Designing an antibody Fv against the PksL carrier domain

An acidic surface broken by exposed hydrophobic side chains poses a double problem: a binder must cover the nonpolar patches without burying carboxylates that lack partners. This site, on a carrier domain of the Bacillus subtilis polyketide synthase PksL, was such a surface. All structures and binding effects described here were computed, and none was measured.

Target sequence: SEAEQFVSQLIAEKINKPVEQVEKQVGYYQMGLNSSGLLEVVETISDKIGESLSPTLLFEHTTIAELSAFLAEEY

Starting Fv: VH: QVQLVQSGAEVKKPGASVKVSCKAFGYTFTGYLLHWVRQAPGQGLEWVGWINTNNGETNYAQKFQGRVTMTRDTSISTAYMELSRLRSDDTAVYYCAREPQPTRRRPFKDYWGQGTMVTVSS VL: DIQMTQSPSSVSASVGDRVTIACRASQSIRKYLNWYQQRPGKAPQLLIYAASNLLSGVPSRFSGSGSGTDFTLTINSLQPEDFATYYCQQYVTQTFTFGGGTKLEIK

The two are predicted to dock like this:
């Protein structure tokens, strides 16, 4: 999906890996995303959709698959 | 029509445990973090922790590490907070609260349970 | 955990007054700060999120400002319903913390 591709590419950039190597069913911290990177992800998504999202979004939807499904449904 | 309904007041002795419940109505229970916040009489708000109601992950304030356990039962849309080895300064109203997560389809709003008074007295 | 310090702990004011409440974080929380109002005997209610964004239905006499570590809540032209306790709360990390509260009393 477009949401999944966007999120995958964003996460890949933050963990410095090719998007093809990003596992969509694995938790962000397990993939190597730190707290600073998590905040940057939230802010990038917020800018994209034009709304101020809470950092807690990534605690609610802990994988790329979960987050992408949420974003596609809501946006 | 979102509503969080908590279990009733409890009176406990020091050293005992208490388990407070919070039943969710009117929204997808697994879609939001659920927080527990307490307030001793005449005192301020104190965050106890949150639970991810979907996967069961928890995060607790350092003060409560080792004494608090948060769980949930998704089949009945209910969260629980258990506090062990109670002492008199645990006397407080305990609230559950849903994490606000605004979207274009969801107005920004917080929802709190009615609170559960826990009294610890010898 | 991030410490949140509110000042003053209480303030006495009259209807029509302007009141400013301060909140300081022990480290940067960027803009991720909520303000809550709690009336006696009631659960808290969220007023402001992301430091400065008023929830729908909150009167325009309320405003929030700040980023990083220093934040303020301002109430212009106090009304009788504004006499309550106000709390700041950070949500930038996996652990959450409230300020100690500011009780606003009628003079």
């Amino acid at each position: 999906s477009e949401a999944e591709q966007f999120v995958s590419q964003l996460i890949a950039e933050k963990i410095n890996k090719p998007v093809e190597q990003v596992e969509k069913q694995v938790g962000y911290y397990q993939m190597g995303l730190n707290s600073s990177g998590l905040l940057e992800v939230v802010e990038t998504i917020s800018d994209k959709i034009g709304e101020s999202l809470s950092p807690t979004l990534l605690f609610e939807h802990t994988t790329i698959a979960e987050l992408s499904a949420f974003l596609a449904e809501e946006y | 029509q979102v509503q969080l309904v908590q279990s009733g007041a409890e009176v406990k002795k020091p050293g005992a445990s208490v388990k407070v419940s919070c039943k969710a109505f009117g929204y997808t229970f697994t879609g939001y973090l659920l927080h527990w916040v307490r307030q001793a009489p005449g005192q301020g708000l104190e965050w106890v922790g949150w639970i991810n109601t979907n996967n069961g992950e928890t995060n607790y304030a350092q003060k409560f590490q080792g004494r608090v356990t948060m769980t949930r039962d998704t089949s009945i849309s209910t969260a629980y907070m258990e506090l062990s080895r109670l002492r008199s300064d645990d006397t407080a109203v305990y609230y559950c609260a849903r994490e606000p997560q605004p979207t274009r389809r969801r107005p920004f709003k917080d929802y709190w349970g009615q609170g559960t008074m826990v009294t610890v007295s010898s | 955990d991030i410490q949140m310090t509110q000042s003053p702990s209480s303030v006495s004011a009259s209807v029509g007054d302007r009141v400013t409440i301060a909140c300081r974080a022990s480290q940067s929380i960027r803009k991720y700060l909520n303000w809550y109002q709690q009336r006696p005997g009631k659960a808290p209610q969220l007023l402001i999120y992301a430091a400065s964004n008023l929830l729908s239905g909150v009167p325009s006499r309320f405003s929030g400002s700040g980023s990083g570590t220093d934040f303020t809540l301002t109430i212009n032209s106090l009304q009788p319903e504004d006499f309550a306790t106000y709390y700041c709360q950070q949500y930038v990390t996996q652990t959450f913390t409230f300020g100690g509260g500011t009780k606003l009393e009628i003079k």

Binder residues are marked HC (heavy chain) or LC (light chain), and unmarked residues belong to the target. Numbering is sequential along each chain and follows no antibody scheme.

At the start, HC L33, HC W50 and LC Q94 gathered around F59. CDR-H3 reached from T56 and E60 to E74 and Y75, while CDR-L1 met L39 and E43. Each variant was built on, and compared with, the best design so far, called the working design.

1. Consider HC N55M with LC F96Y. Predicted affinity was about the same, so the starting Fv remained the working design. LC Y96 kept the ring against T56 and added a hydrogen bond to it, but HC Q101 lost its own bond to T56, perhaps an even trade. HC N55 had only grazed T62, and methionine found no steady partner.

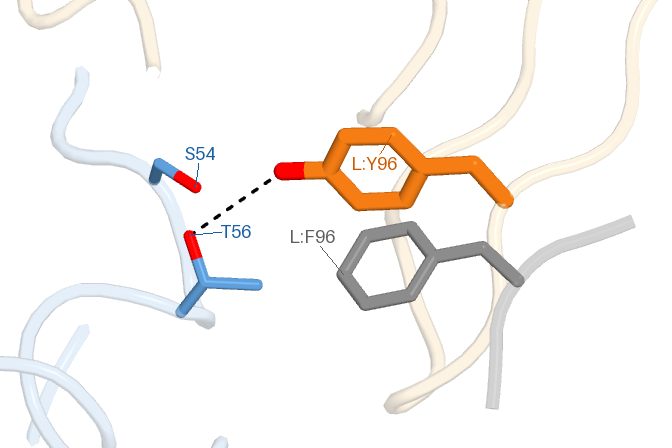
LC F96Y beside S54 and T56, with the old side chain gray, the new one orange and target residues blue. Each close-up shows one of several predicted models, with close polar atoms joined by dashes; the discussion ignores those that don't recur across predictions.

2. As a result of HC G31S, HC T103S and LC K31Q, predicted affinity increased, and all three were kept. In CDR-H3, threonine had rested against Y75, whereas serine hydrogen-bonded to E74 and, through its backbone, to Y75. Neighboring HC P102 gained contacts with E51 and Y75. The other two positions remained peripheral, so a better-seated loop was a plausible explanation, although no replacement was tested alone.

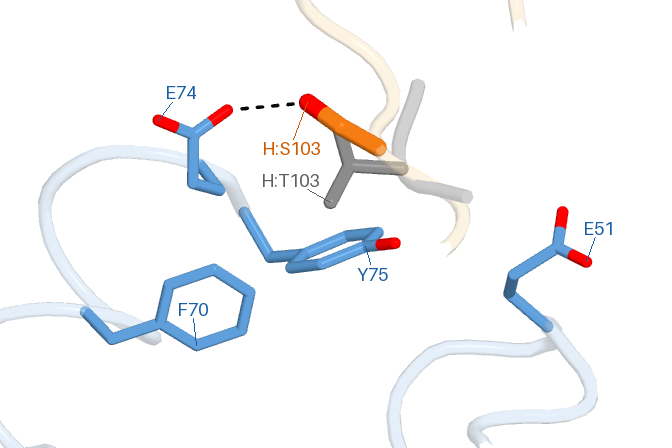
HC T103S with E51, F70, E74 and Y75.

3. With HC E99H and LC R30I, modelled binding went down, and the variant was dropped. Histidine preserved the hydrogen bonds to S54 and T56 and removed a negative charge near E60. Isoleucine, however, gave up the arginine's salt bridge to E43 and its packing against L39, and LC Y32 also let go of E43. Those losses probably outweighed any relief of repulsion.

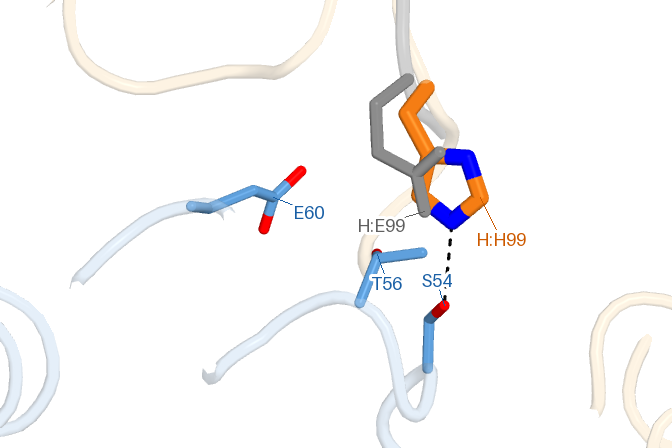
HC E99H with S54, T56 and E60.

4. In the computational screen, HC S103W with LC R30M was predicted to weaken binding, and neither was kept. Tryptophan lay against F70 and E74 but lacked the serine's hydrogen bonds to E74 and Y75. Methionine still touched E43 but could not pair with its charge. Both exchanged polar bonds for packing, apparently a poor bargain beside glutamates.

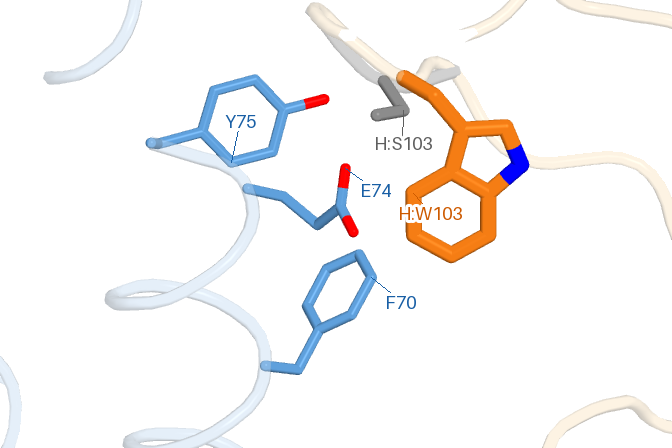
HC S103W with F70, E74 and Y75.

5. Against the target, HC S31Y, HC P102W and LC Q94M made for a far worse predicted binder, which was discarded. Tyrosine reached H61, F70 and E73, where serine had made little contact. Tryptophan spread over I49, E51 and L53 but lost the proline's backbone bond to Y75, while methionine stayed on F59. HC E99 lost contacts with S54 and E60, suggesting that the added bulk displaced CDR-H3.

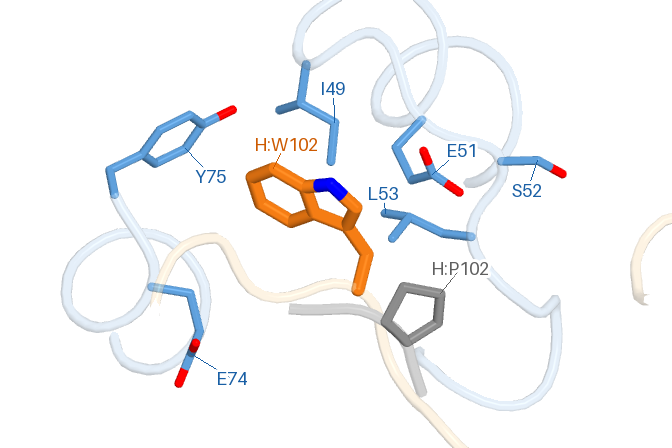
HC P102W with I49, E51, L53 and Y75.

6. Consider HC E57H, LC N53D and LC Y91W. Predicted affinity was sharply lowered, and the working design stood. The original residues had brushed T62, brushed S52 and packed against S54 and P55, respectively. The variant could not be placed reliably on the target, so there were no new contacts to explain the result. Crowding by the larger ring was only a conjecture.

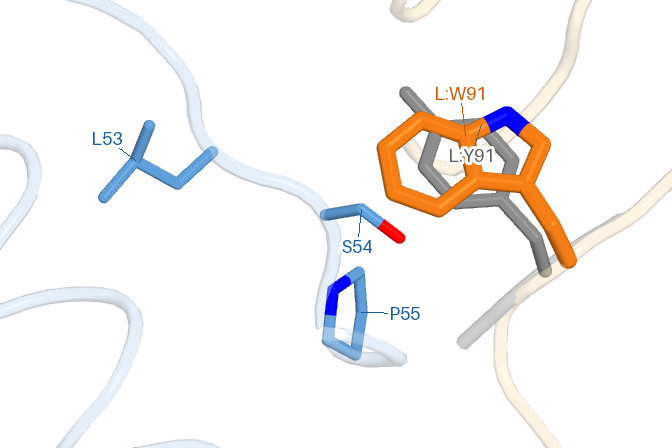
LC Y91W with L53, S54 and P55.

7. As a result of HC R105K and LC Q94P, computed affinity increased, and both entered the working design. Lysine kept the hydrogen bond to the E73 backbone but lost packing on E74, and proline, like glutamine, lay against F59. No new contact accounted for the gain. Proline may have stiffened CDR-L3, or it may have helped that HC E99 no longer sat close to the like-charged E60.

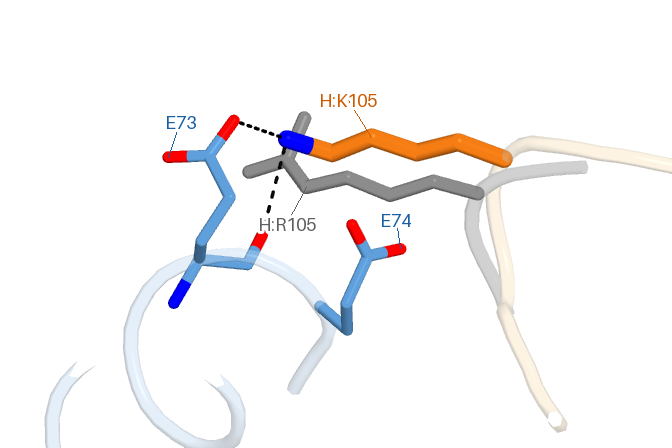
HC R105K with E73 and E74.

8. With HC K105R, LC V92I and LC P94E, modelled binding stayed roughly put, as did the working design. Arginine recovered its packing on E74, and glutamate took over the contact with F59. Isoleucine left L39, which valine had covered, and only skimmed P55. Gains along CDR-H3 may have balanced the looser fit of the light chain around L39 and E43.

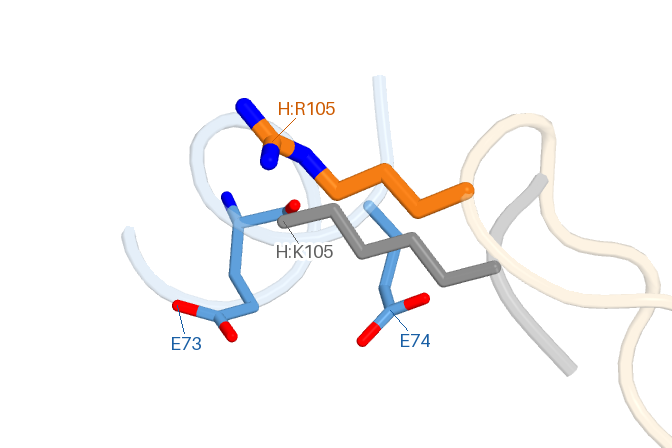
HC K105R with E73 and E74.

9. LC Q31K with LC P94F was predicted to weaken binding, and the pair was set aside. Lysine, like glutamine, hardly reached the target. Phenylalanine extended beyond F59 to L38 and P55, while LC V92 lost its packing on L39. The ring may have gained its contacts by shifting its neighbors.

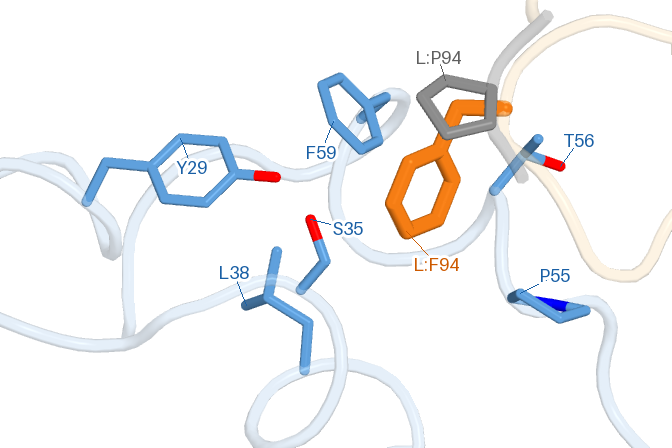
LC P94F with L38, P55 and F59.

10. HC R104P, LC V92L and LC F96H made for an essentially unchanged binder in the prediction, and were not adopted. Proline lay on Y75 as arginine had, and leucine covered L39 as valine had. Histidine barely reached T56, where phenylalanine had packed. Elsewhere, HC N54 gained a hydrogen bond to E66 and HC S103 lost one to Y75, changes that may have cancelled.

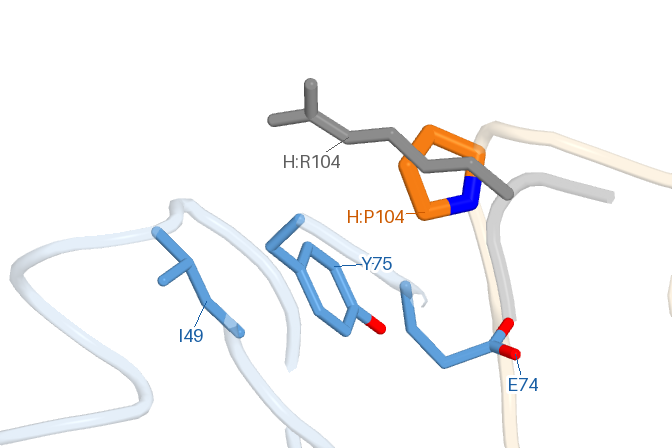
HC R104P with I49, E74 and Y75.

11. Consider HC F29S, HC S31G and LC P94F. Predicted affinity fell far below that of the working design, which was retained. LC F94 added S35, P55 and T56 to the F59 contact, and LC V92 again left L39. Glycine stayed peripheral, but HC L33 lost its backbone bond to E60. HC position 29 had no steady target contact before or after. Phenylalanine there usually supports CDR-H1 from within, so its removal may have loosened the loop.

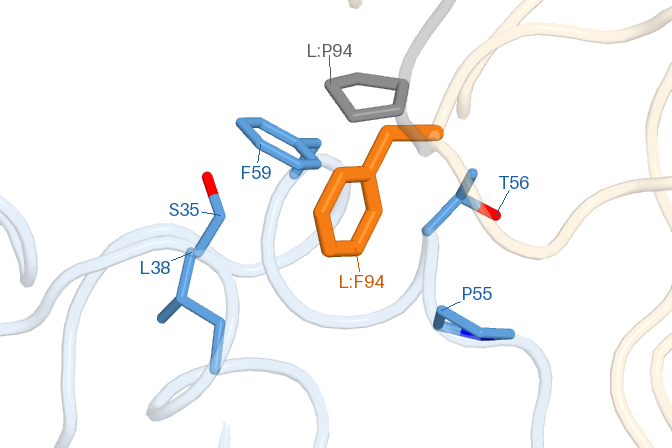
LC P94F with S35, P55, T56 and F59.

12. As a result of HC K109R, LC N53K and LC F96H, predicted affinity increased slightly, and all three were carried forward. LC K53 packed against S52, where asparagine had made no steady contact, and its charge plausibly suited the acidic surroundings. Histidine again loosened the T56 contact, and HC position 109 stayed off the target. HC Q101 and HC R104 gained hydrogen bonds to the backbones of S54 and I49, respectively, which may also have contributed.

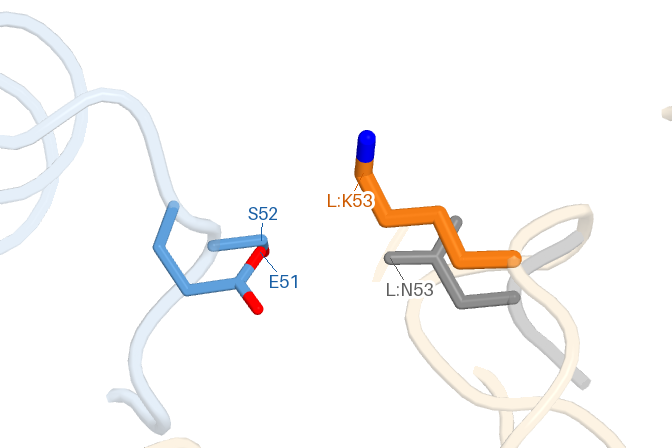
LC N53K with E51 and S52.

13. With HC Q101H, HC R104F and LC K53Q, modelled binding went down slightly, and none was kept. Histidine retained the bond to E60 and touched F70, but lost the bond to the S54 backbone. Phenylalanine packed against E51 in place of the arginine's contacts with I49, E74 and Y75, and glutamine lost S52. New contacts between HC K105 and Y75 perhaps softened the cost.

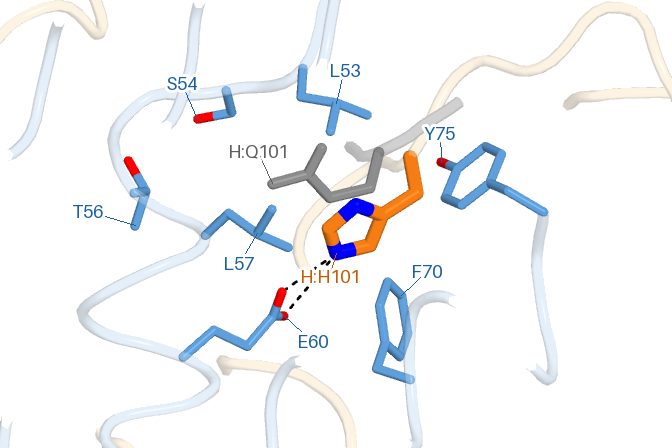
HC Q101H with S54, E60 and F70.

14. In the screen, HC P100I with LC P94A was predicted to weaken binding slightly, so both prolines stayed. Direct contacts explained little: isoleucine grazed S54 and alanine lay on F59, just as the prolines had. Proline restricts the backbone, however, and freer loops might account for the loss of hydrogen bonds from HC E99 to S54 and from HC R104 to E74.

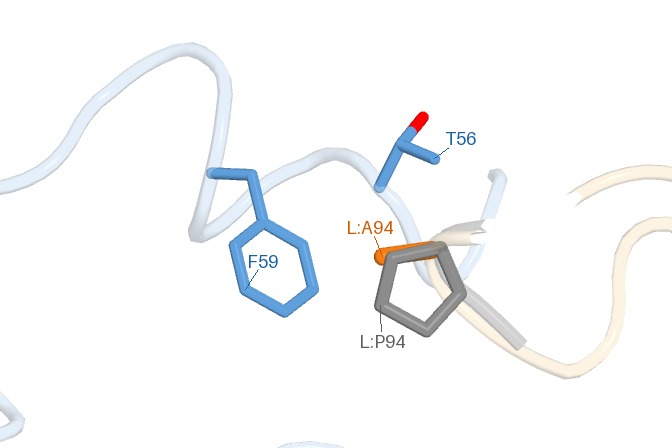
LC P94A with T56 and F59.

15. Against the target, HC L33I, HC S103N and LC Q31R made for about the same predicted affinity, and the working design was left alone. Isoleucine kept the E60 contacts while exchanging T56 for F59. Asparagine held the backbone bond to Y75 but lost the serine's bond to E74, suggesting that this bond was dispensable here. Arginine, like glutamine, only skirted E43 and S52.

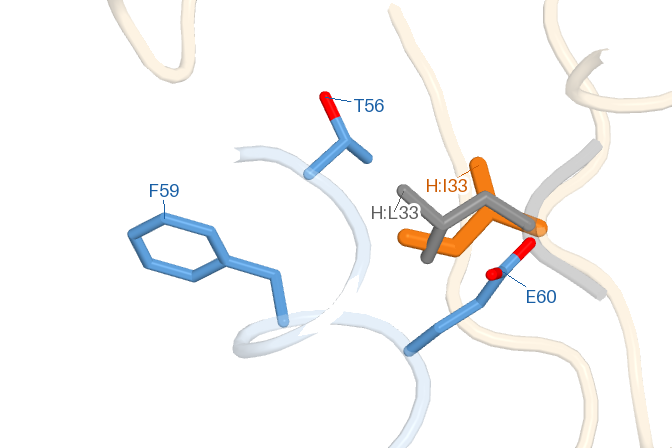
HC L33I with T56, F59 and E60.

The best design overall was variant 12, carrying HC G31S, T103S, R105K and K109R together with LC K31Q, N53K, Q94P and F96H. It was predicted to bind far better than the starting Fv, although confidence in its modelled interface was only moderate.

Final Fv: VH: QVQLVQSGAEVKKPGASVKVSCKAFGYTFTSYLLHWVRQAPGQGLEWVGWINTNNGETNYAQKFQGRVTMTRDTSISTAYMELSRLRSDDTAVYYCAREPQPSRKRPFRDYWGQGTMVTVSS VL: DIQMTQSPSSVSASVGDRVTIACRASQSIRQYLNWYQQRPGKAPQLLIYAASKLLSGVPSRFSGSGSGTDFTLTINSLQPEDFATYYCQQYVTPTHTFGGGTKLEIK

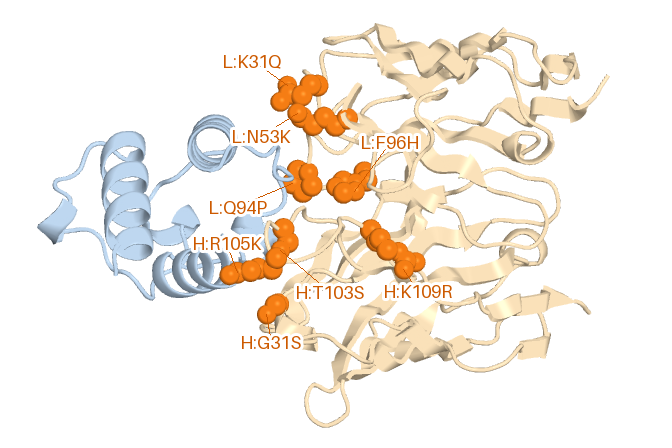
The whole final complex, with the target pale blue, the binder pale orange and side chains that differ from the start as orange spheres.

Because replacements always came in groups, the preferences at single positions remained inferences. The predictions favored a polar, positively charged CDR-H3. HC E99 and HC Q101 supplied hydrogen bonds around S54, T56 and E60, while HC P102, a small polar residue at HC 103 and basic residues at HC 104 to 106 engaged E74 and Y75. On the light chain, they favored an arginine at LC 30 and a tyrosine at LC 32 to partner E43 and, more tentatively, a lysine at LC 53.

For the nonpolar patches, they favored HC W50 and a compact proline at LC 94 against F59, LC Y91 over P55, and an aliphatic residue at LC 92 near L39. Variants fared worse when they made LC 30 nonpolar, removed HC F29, or put larger aromatic side chains at HC 102, HC 103, LC 91 or LC 94. Overall, the predictions favored keeping the target's glutamates paired and the binder's loops well supported over adding bulk to gain contacts.